Researcher: The target is a sulfhydryl oxidase from Dinophyceae, possibly just one domain of it, and the binder is an antibody Fv.

Target: MASLAETNETKDICGAQWLLLWSTAAYAPENPSKDDKVALDIFFNKFQDLCRHGPYAQGYSNALRDHGPAPTSSRRELMLWLCMAENRCRTTAGLATIRCRYSDLMSRWRYADGYL

Starting design: VH: DVQLQESGPSLVKPSQTLSLTCSVTGDEIFFWSWSWIRKFPGNRLEYMGYVGLAGSQEYNPSLKSRISITRDTSKNQYYLDLNSVTTEDTATYYCANGAAKYWGQGTLVTVSA VL: DIVLTQSPATLSVTPGNSVSLSCRASQSVFNNSHWYQQKSHESPRLLIKFATELESGIPSRFSGSGSGTDFTLSINSVETEDFGMYFCQQYRLDEYTFGGGTKLEIK

How does this design sit?

Modeller: All structures and binding changes here are computed predictions, not measurements. Binder residues are marked HC for heavy chain or LC for light chain, numbered sequentially along each, and unmarked residues belong to the target.

The HC loops lie against helices carrying Asp66, His67, Glu77, Leu80 and Met84. The LC reaches Arg65, the helix from Lys37 to Lys46, and the loop from Pro69 to Ser73. Salt bridges join HC Lys101 to Asp66, LC Glu53 to Arg65, and LC Arg92 to Asp41. Each trial mutates the best design so far, the parent sequence.

Researcher: Give a verdict on LC arginine 92 to threonine: tighter, looser, or same binding?

Modeller: Much looser, as predicted. This CDR-L3 arginine pairs with Asp41, and a short, neutral threonine cannot form that salt bridge. The variant has no reliable pose, so the charge pair may be an anchor.

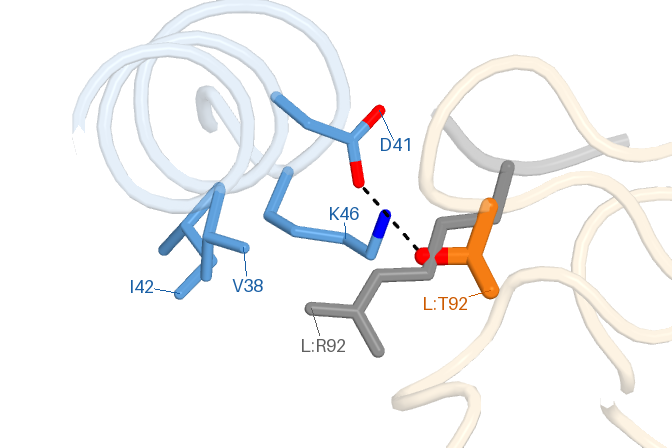
LC arginine 92 to threonine near target Asp41, with the old side chain gray, the new one orange and target residues blue. Each close-up shows one of several predicted models, with close polar atoms joined by dashes; the text goes by what most predictions agree on, which may be fewer bonds.

Researcher: Is HC tryptophan 32 to tyrosine a gain, a loss, or neutral for binding?

Modeller: A predicted gain, and it joins the parent sequence. In CDR-H1, tryptophan hydrogen-bonds to His67 and packs against His67, Trp81, Met84 and Ala85. Tyrosine keeps only the His67 packing, but backbone hydrogen bonds appear from HC Phe31 to His67 and HC Leu53 to Glu77. The smaller ring perhaps lets these loops settle, outweighing the lost LC Glu53 salt bridge and HC Lys101 nearing the like-charged Arg65.

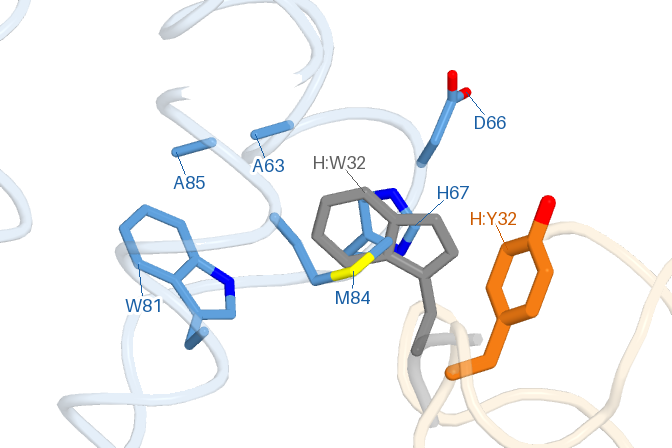
HC tryptophan 32 to tyrosine, with target His67, Trp81 and Met84.

Researcher: What's the likely effect of HC tyrosine 102 to leucine?

Modeller: Likely a large loss in binding. This CDR-H3 tyrosine makes no stable target contact, yet with leucine the complex cannot be placed with confidence. The contacts don't explain it, though the ring might support the loop.

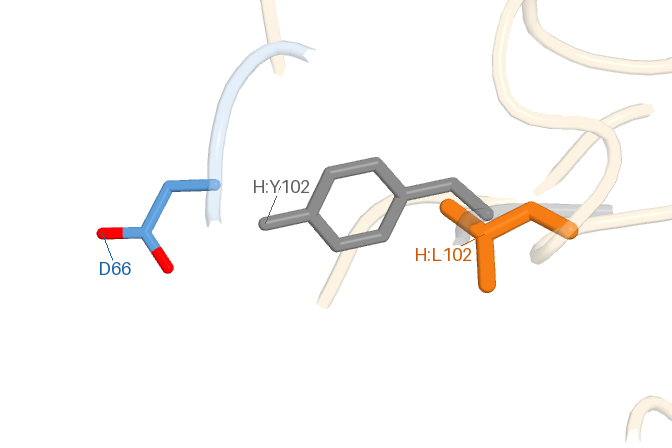
HC tyrosine 102 to leucine, with target Asp66.

Researcher: HC tyrosine 32 to alanine: keep or toss?

Modeller: Toss; predicted binding worsens sharply. Tyrosine rests against His67, while alanine yields no dependable pose. Taken with tryptophan, this suggests that the position needs a ring, and that tyrosine is the better size.

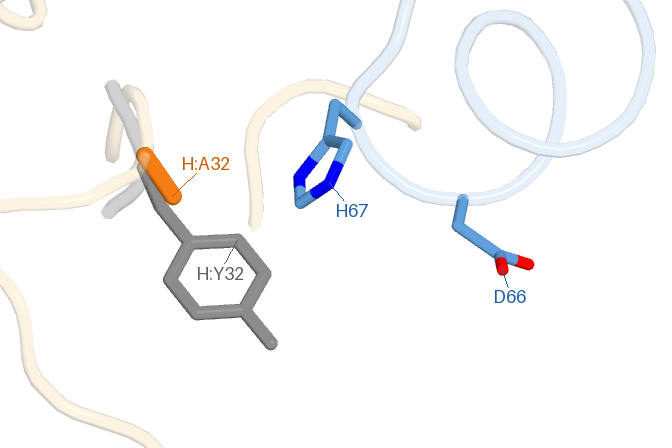
HC tyrosine 32 to alanine, with target Asp66 and His67.

Researcher: Does HC serine 56 to tyrosine bind tighter, looser, or the same?

Modeller: Far looser, by the prediction. This CDR-H2 serine hydrogen-bonds to Glu77 through both backbone and side chain. Tyrosine leaves the pose uncertain, plausibly because its hydroxyl is carried too far out to replace serine's.

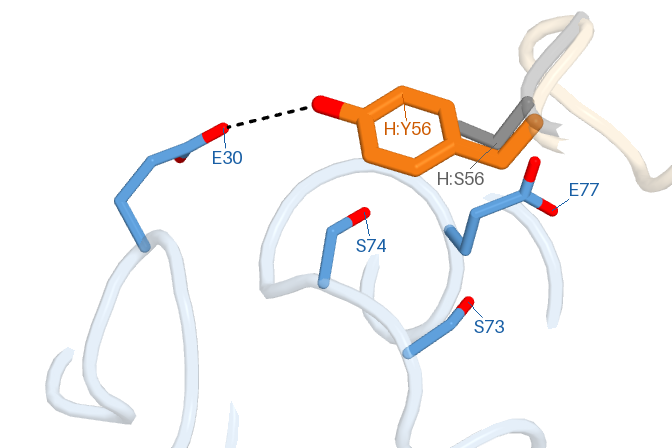
HC serine 56 to tyrosine, with target Ser73, Ser74 and Glu77.

Researcher: Label HC phenylalanine 31 to asparagine as gain, loss, or neutral.

Modeller: A computed gain, so the parent sequence takes it up. Asparagine keeps the CDR-H1 backbone hydrogen bond to His67 and gives up the ring's packing on Met84. HC Leu53 now packs there instead, which may make the bulky ring unnecessary.

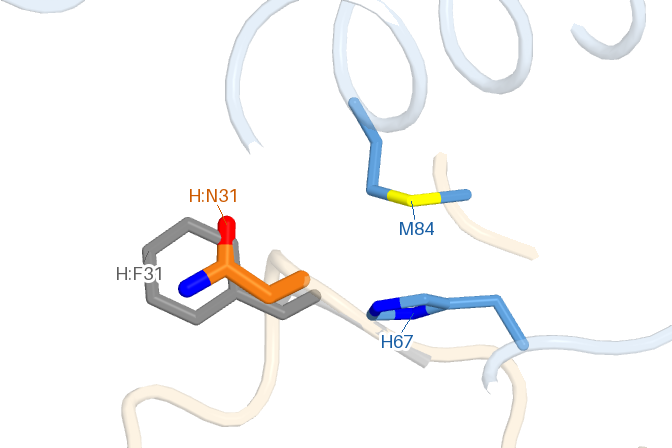
HC phenylalanine 31 to asparagine, with target His67 and Met84.

Researcher: What should we expect from LC leucine 93 to threonine?

Modeller: Likely a large drop in binding. Both side chains touch Lys37, Val38 and Asp41 from CDR-L3, so the local contacts explain little. However, HC Asn31 loses its bond to His67 and HC Leu53 leaves Met84, suggesting that the smaller, more polar residue shifts the whole Fv.

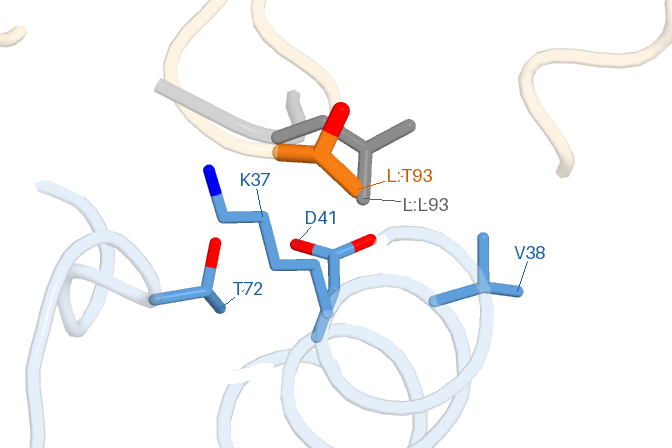
LC leucine 93 to threonine, with target Lys37, Val38 and Asp41.

Researcher: Keep or toss HC serine 56 to threonine?

Modeller: Either; predicted binding is about the same, and serine stays. Threonine preserves the hydrogen bonds and packing with Glu77. Its hydroxyl lies equally close to the backbone, and the extra methyl appears to be tolerated.

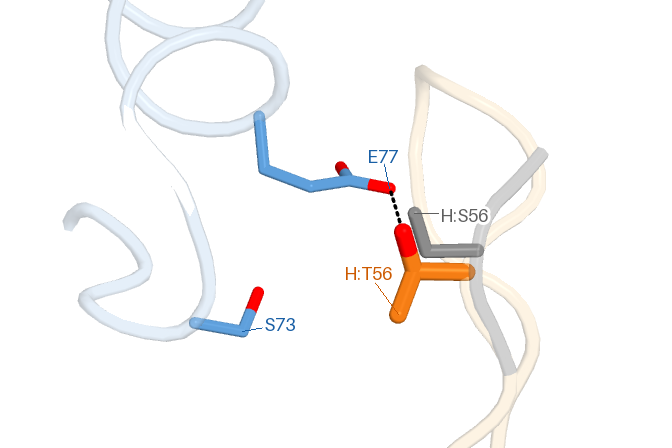
HC serine 56 to threonine, with target Ser73 and Glu77.

Researcher: What's the verdict on HC alanine 100 to leucine?

Modeller: Tighter in the prediction, and it enters the parent sequence. Neither residue holds a lasting target contact, and LC Phe50 even loses its packing on Leu64, so the contacts don't account for the gain. Leucine could be steadying CDR-H3 from within the antibody.

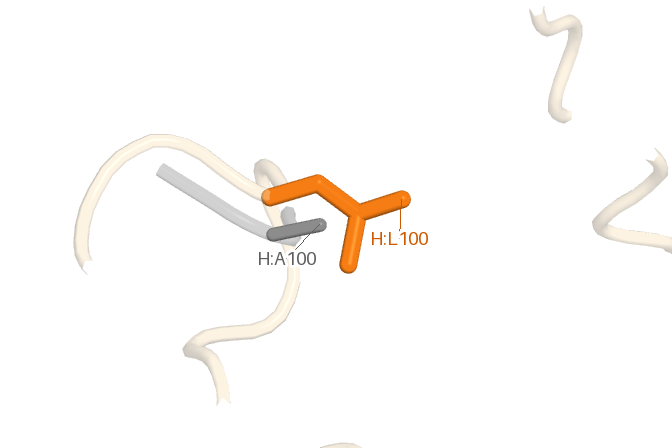
HC alanine 100 to leucine, with no target residue near enough to draw.

Researcher: Gain, loss, or neutral for LC lysine 49 to aspartate?

Modeller: A predicted loss. This framework lysine packs against Arg65. An opposite charge might seem a better partner, but the short aspartate only grazes the arginine, and LC Phe50 regaining Leu64 doesn't compensate. Reach seems to matter more than charge here.

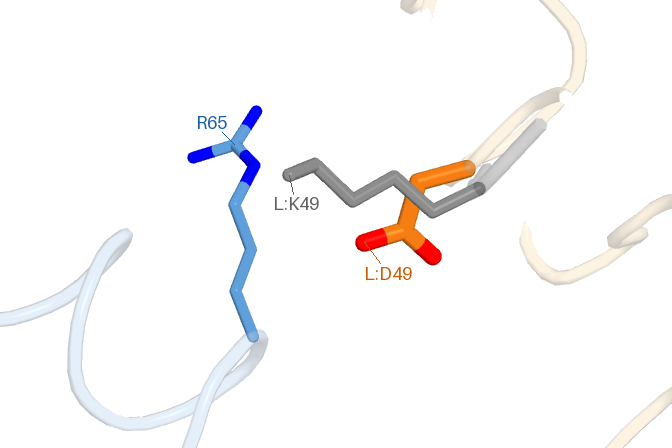
LC lysine 49 to aspartate, with target Arg65.

Researcher: What's the likely effect of HC lysine 101 to glycine?

Modeller: Likely much weaker binding. Glycine removes the CDR-H3 salt bridge to Asp66. HC Asn97 also loses its bond to the Asp66 backbone, HC Ala99 leaves His67, and LC Asn31 lets go of Lys46. Lost charge and a more flexible loop could both contribute.

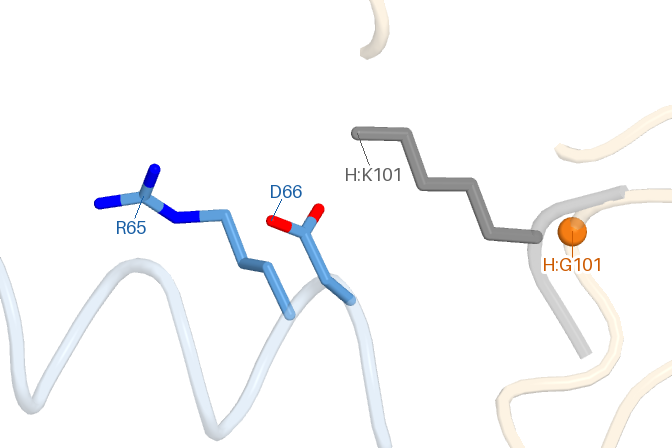
HC lysine 101 to glycine, with target Arg65 and Asp66.

Researcher: HC alanine 54 to arginine: keep or toss?

Modeller: Toss; computed binding falls steeply. This CDR-H2 alanine nestles against Arg76 and Glu77, its backbone bonding to the glutamate. Arginine gives no trustworthy pose, perhaps because it crowds the helix and brings positive charge beside Arg76.

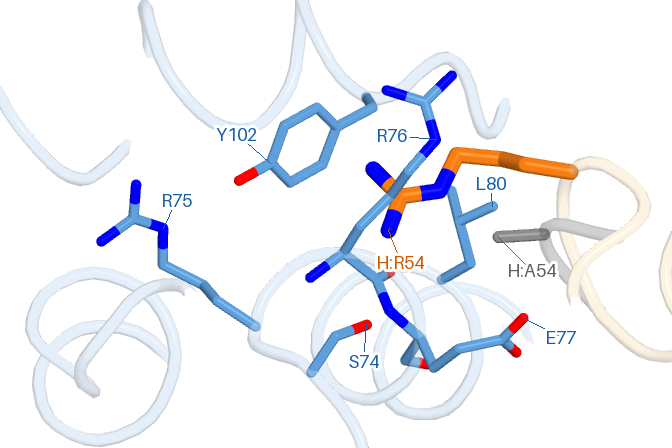
HC alanine 54 to arginine, laid onto the parent sequence's pose, with target Arg76, Glu77 and Leu80.

Researcher: Tighter, looser, or the same with HC alanine 99 to tyrosine?

Modeller: Predicted to be much looser. Alanine fits against Asp66 and His67. Tyrosine bonds to the His67 backbone and spreads over Gly68 and Pro69, but HC Asn97 and HC Lys101 lose their hold on Asp66, and HC Gly55 its backbone bond to Glu77. The ring seems to win its contacts by displacing more valuable ones.

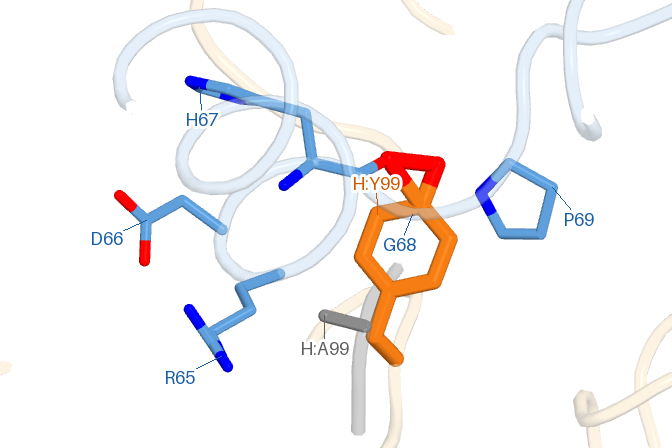
HC alanine 99 to tyrosine, with target Asp66, His67, Gly68 and Pro69.

Researcher: How would you label HC leucine 53 to arginine?

Modeller: A large predicted loss. From CDR-H2, leucine covers Leu80, Trp81 and Met84. Arginine adds a bond to the His67 backbone but drops Met84, while HC Asn31 and HC Gly55 lose their backbone bonds. A charged group probably suits this hydrophobic patch poorly.

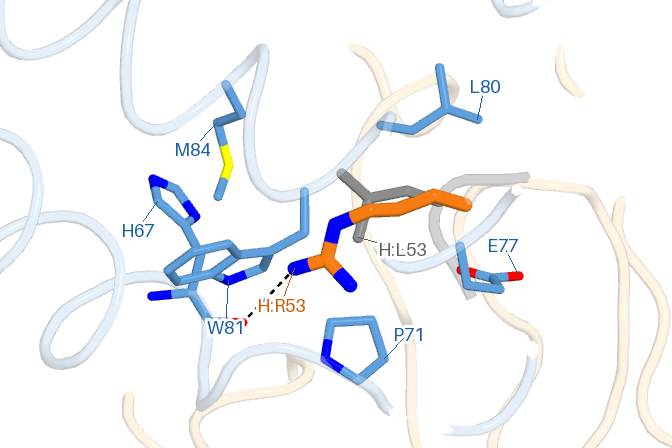
HC leucine 53 to arginine, with target His67, Leu80, Trp81 and Met84.

Researcher: What is LC asparagine 31 to leucine likely to do?

Modeller: Likely weaken binding greatly. The CDR-L1 asparagine hydrogen-bonds to Lys46. Leucine, similar in size but unable to accept that bond, hardly meets the lysine, and LC Asp94 slips off Pro71. Polarity appears to be what counts.

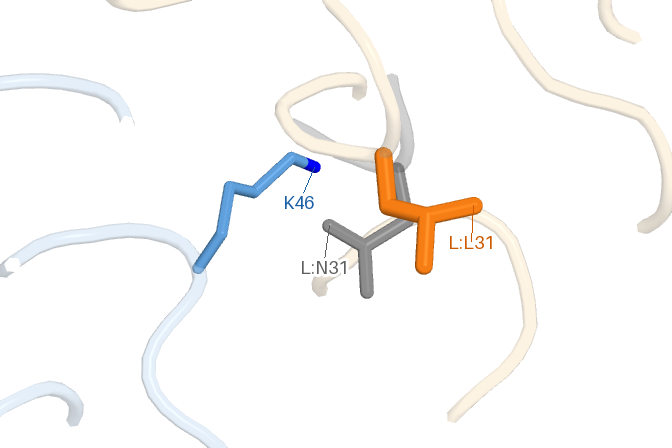
LC asparagine 31 to leucine, with target Lys46.

Researcher: Keep or toss LC tyrosine 96 to glutamate?

Modeller: Toss; predicted binding is far worse. This CDR-L3 tyrosine only brushes Pro69, yet glutamate leaves no convincing pose. So light a contact hardly explains that. The position usually lies where HC meets LC, and a charge there could be disruptive.

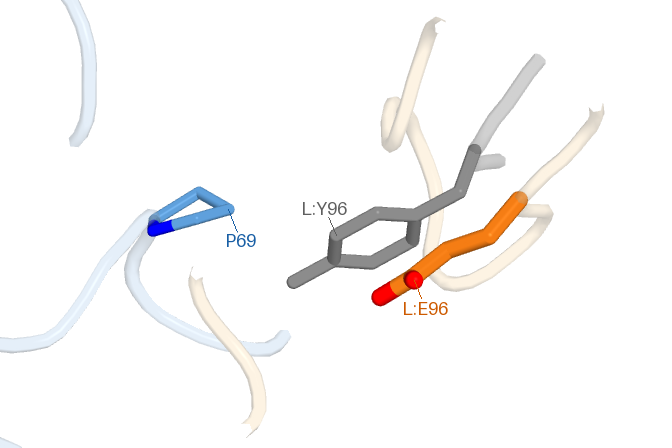
LC tyrosine 96 to glutamate, with target Pro69.

Researcher: And the verdict on HC serine 56 to tyrosine in the current parent sequence?

Modeller: Looser, the prediction says. This time tyrosine finds a pose, packing on Ser74, Arg76 and Glu77, while HC Glu58 touches Ser73. The backbone bond to Glu77 survives but the side-chain bond is gone. With threonine tolerated and tyrosine losing in both backgrounds, a short hydroxyl side chain seems preferred over extra packing.

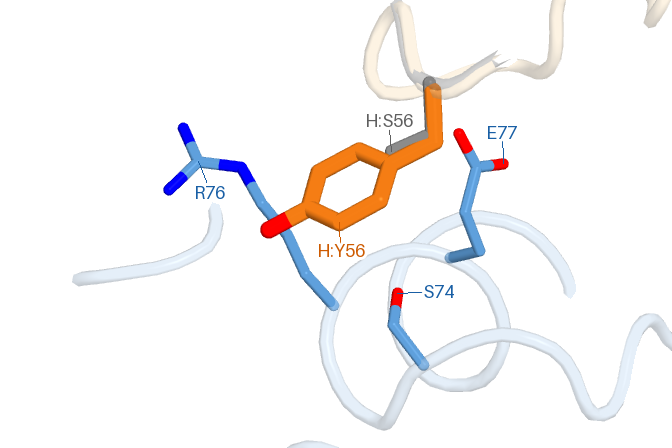
HC serine 56 to tyrosine, with target Ser74, Arg76 and Glu77.

Researcher: Which design comes out best?

Modeller: The one combining HC phenylalanine 31 to asparagine, HC tryptophan 32 to tyrosine and HC alanine 100 to leucine, with the LC unchanged. It is predicted to bind far better than the starting design, with a confidently modelled interface.

Final design: VH: DVQLQESGPSLVKPSQTLSLTCSVTGDEIFNYSWSWIRKFPGNRLEYMGYVGLAGSQEYNPSLKSRISITRDTSKNQYYLDLNSVTTEDTATYYCANGALKYWGQGTLVTVSA VL: DIVLTQSPATLSVTPGNSVSLSCRASQSVFNNSHWYQQKSHESPRLLIKFATELESGIPSRFSGSGSGTDFTLSINSVETEDFGMYFCQQYRLDEYTFGGGTKLEIK

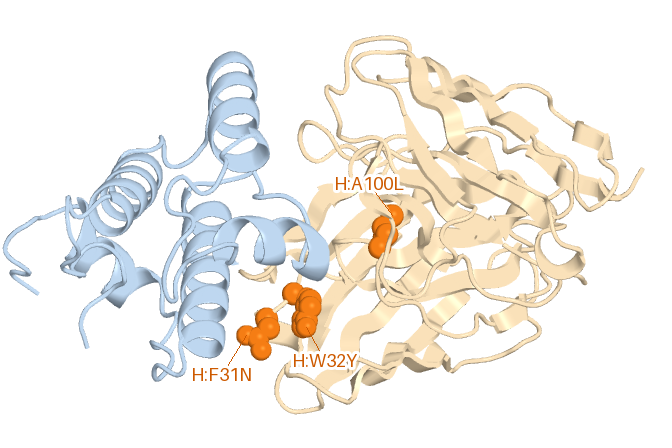
The whole final complex, with the target pale blue, the binder pale orange and the mutated side chains as orange spheres.

Researcher: What does this target want from a binder?

Modeller: The predictions favor positive partners for its aspartates, HC Lys101 for Asp66 and LC Arg92 for Asp41. His67 suits a tyrosine ring at HC 32, with asparagine rather than phenylalanine next door. The Leu80, Trp81 and Met84 patch suits hydrophobic HC Leu53. Glu77 wants the CDR-H2 backbone close by, with serine or threonine at HC 56.

On the LC, they favor polar LC Asn31 facing Lys46, long LC Lys49 alongside Arg65, and LC Leu93 against Val38. HC Leu100, HC Tyr102 and LC Tyr96 are also preferred, despite little or no target contact.

They disfavor bulk at HC 54, 56 and 99, charge on the hydrophobic patch, and new contacts that cost the existing bonds to Asp66, His67 and Glu77.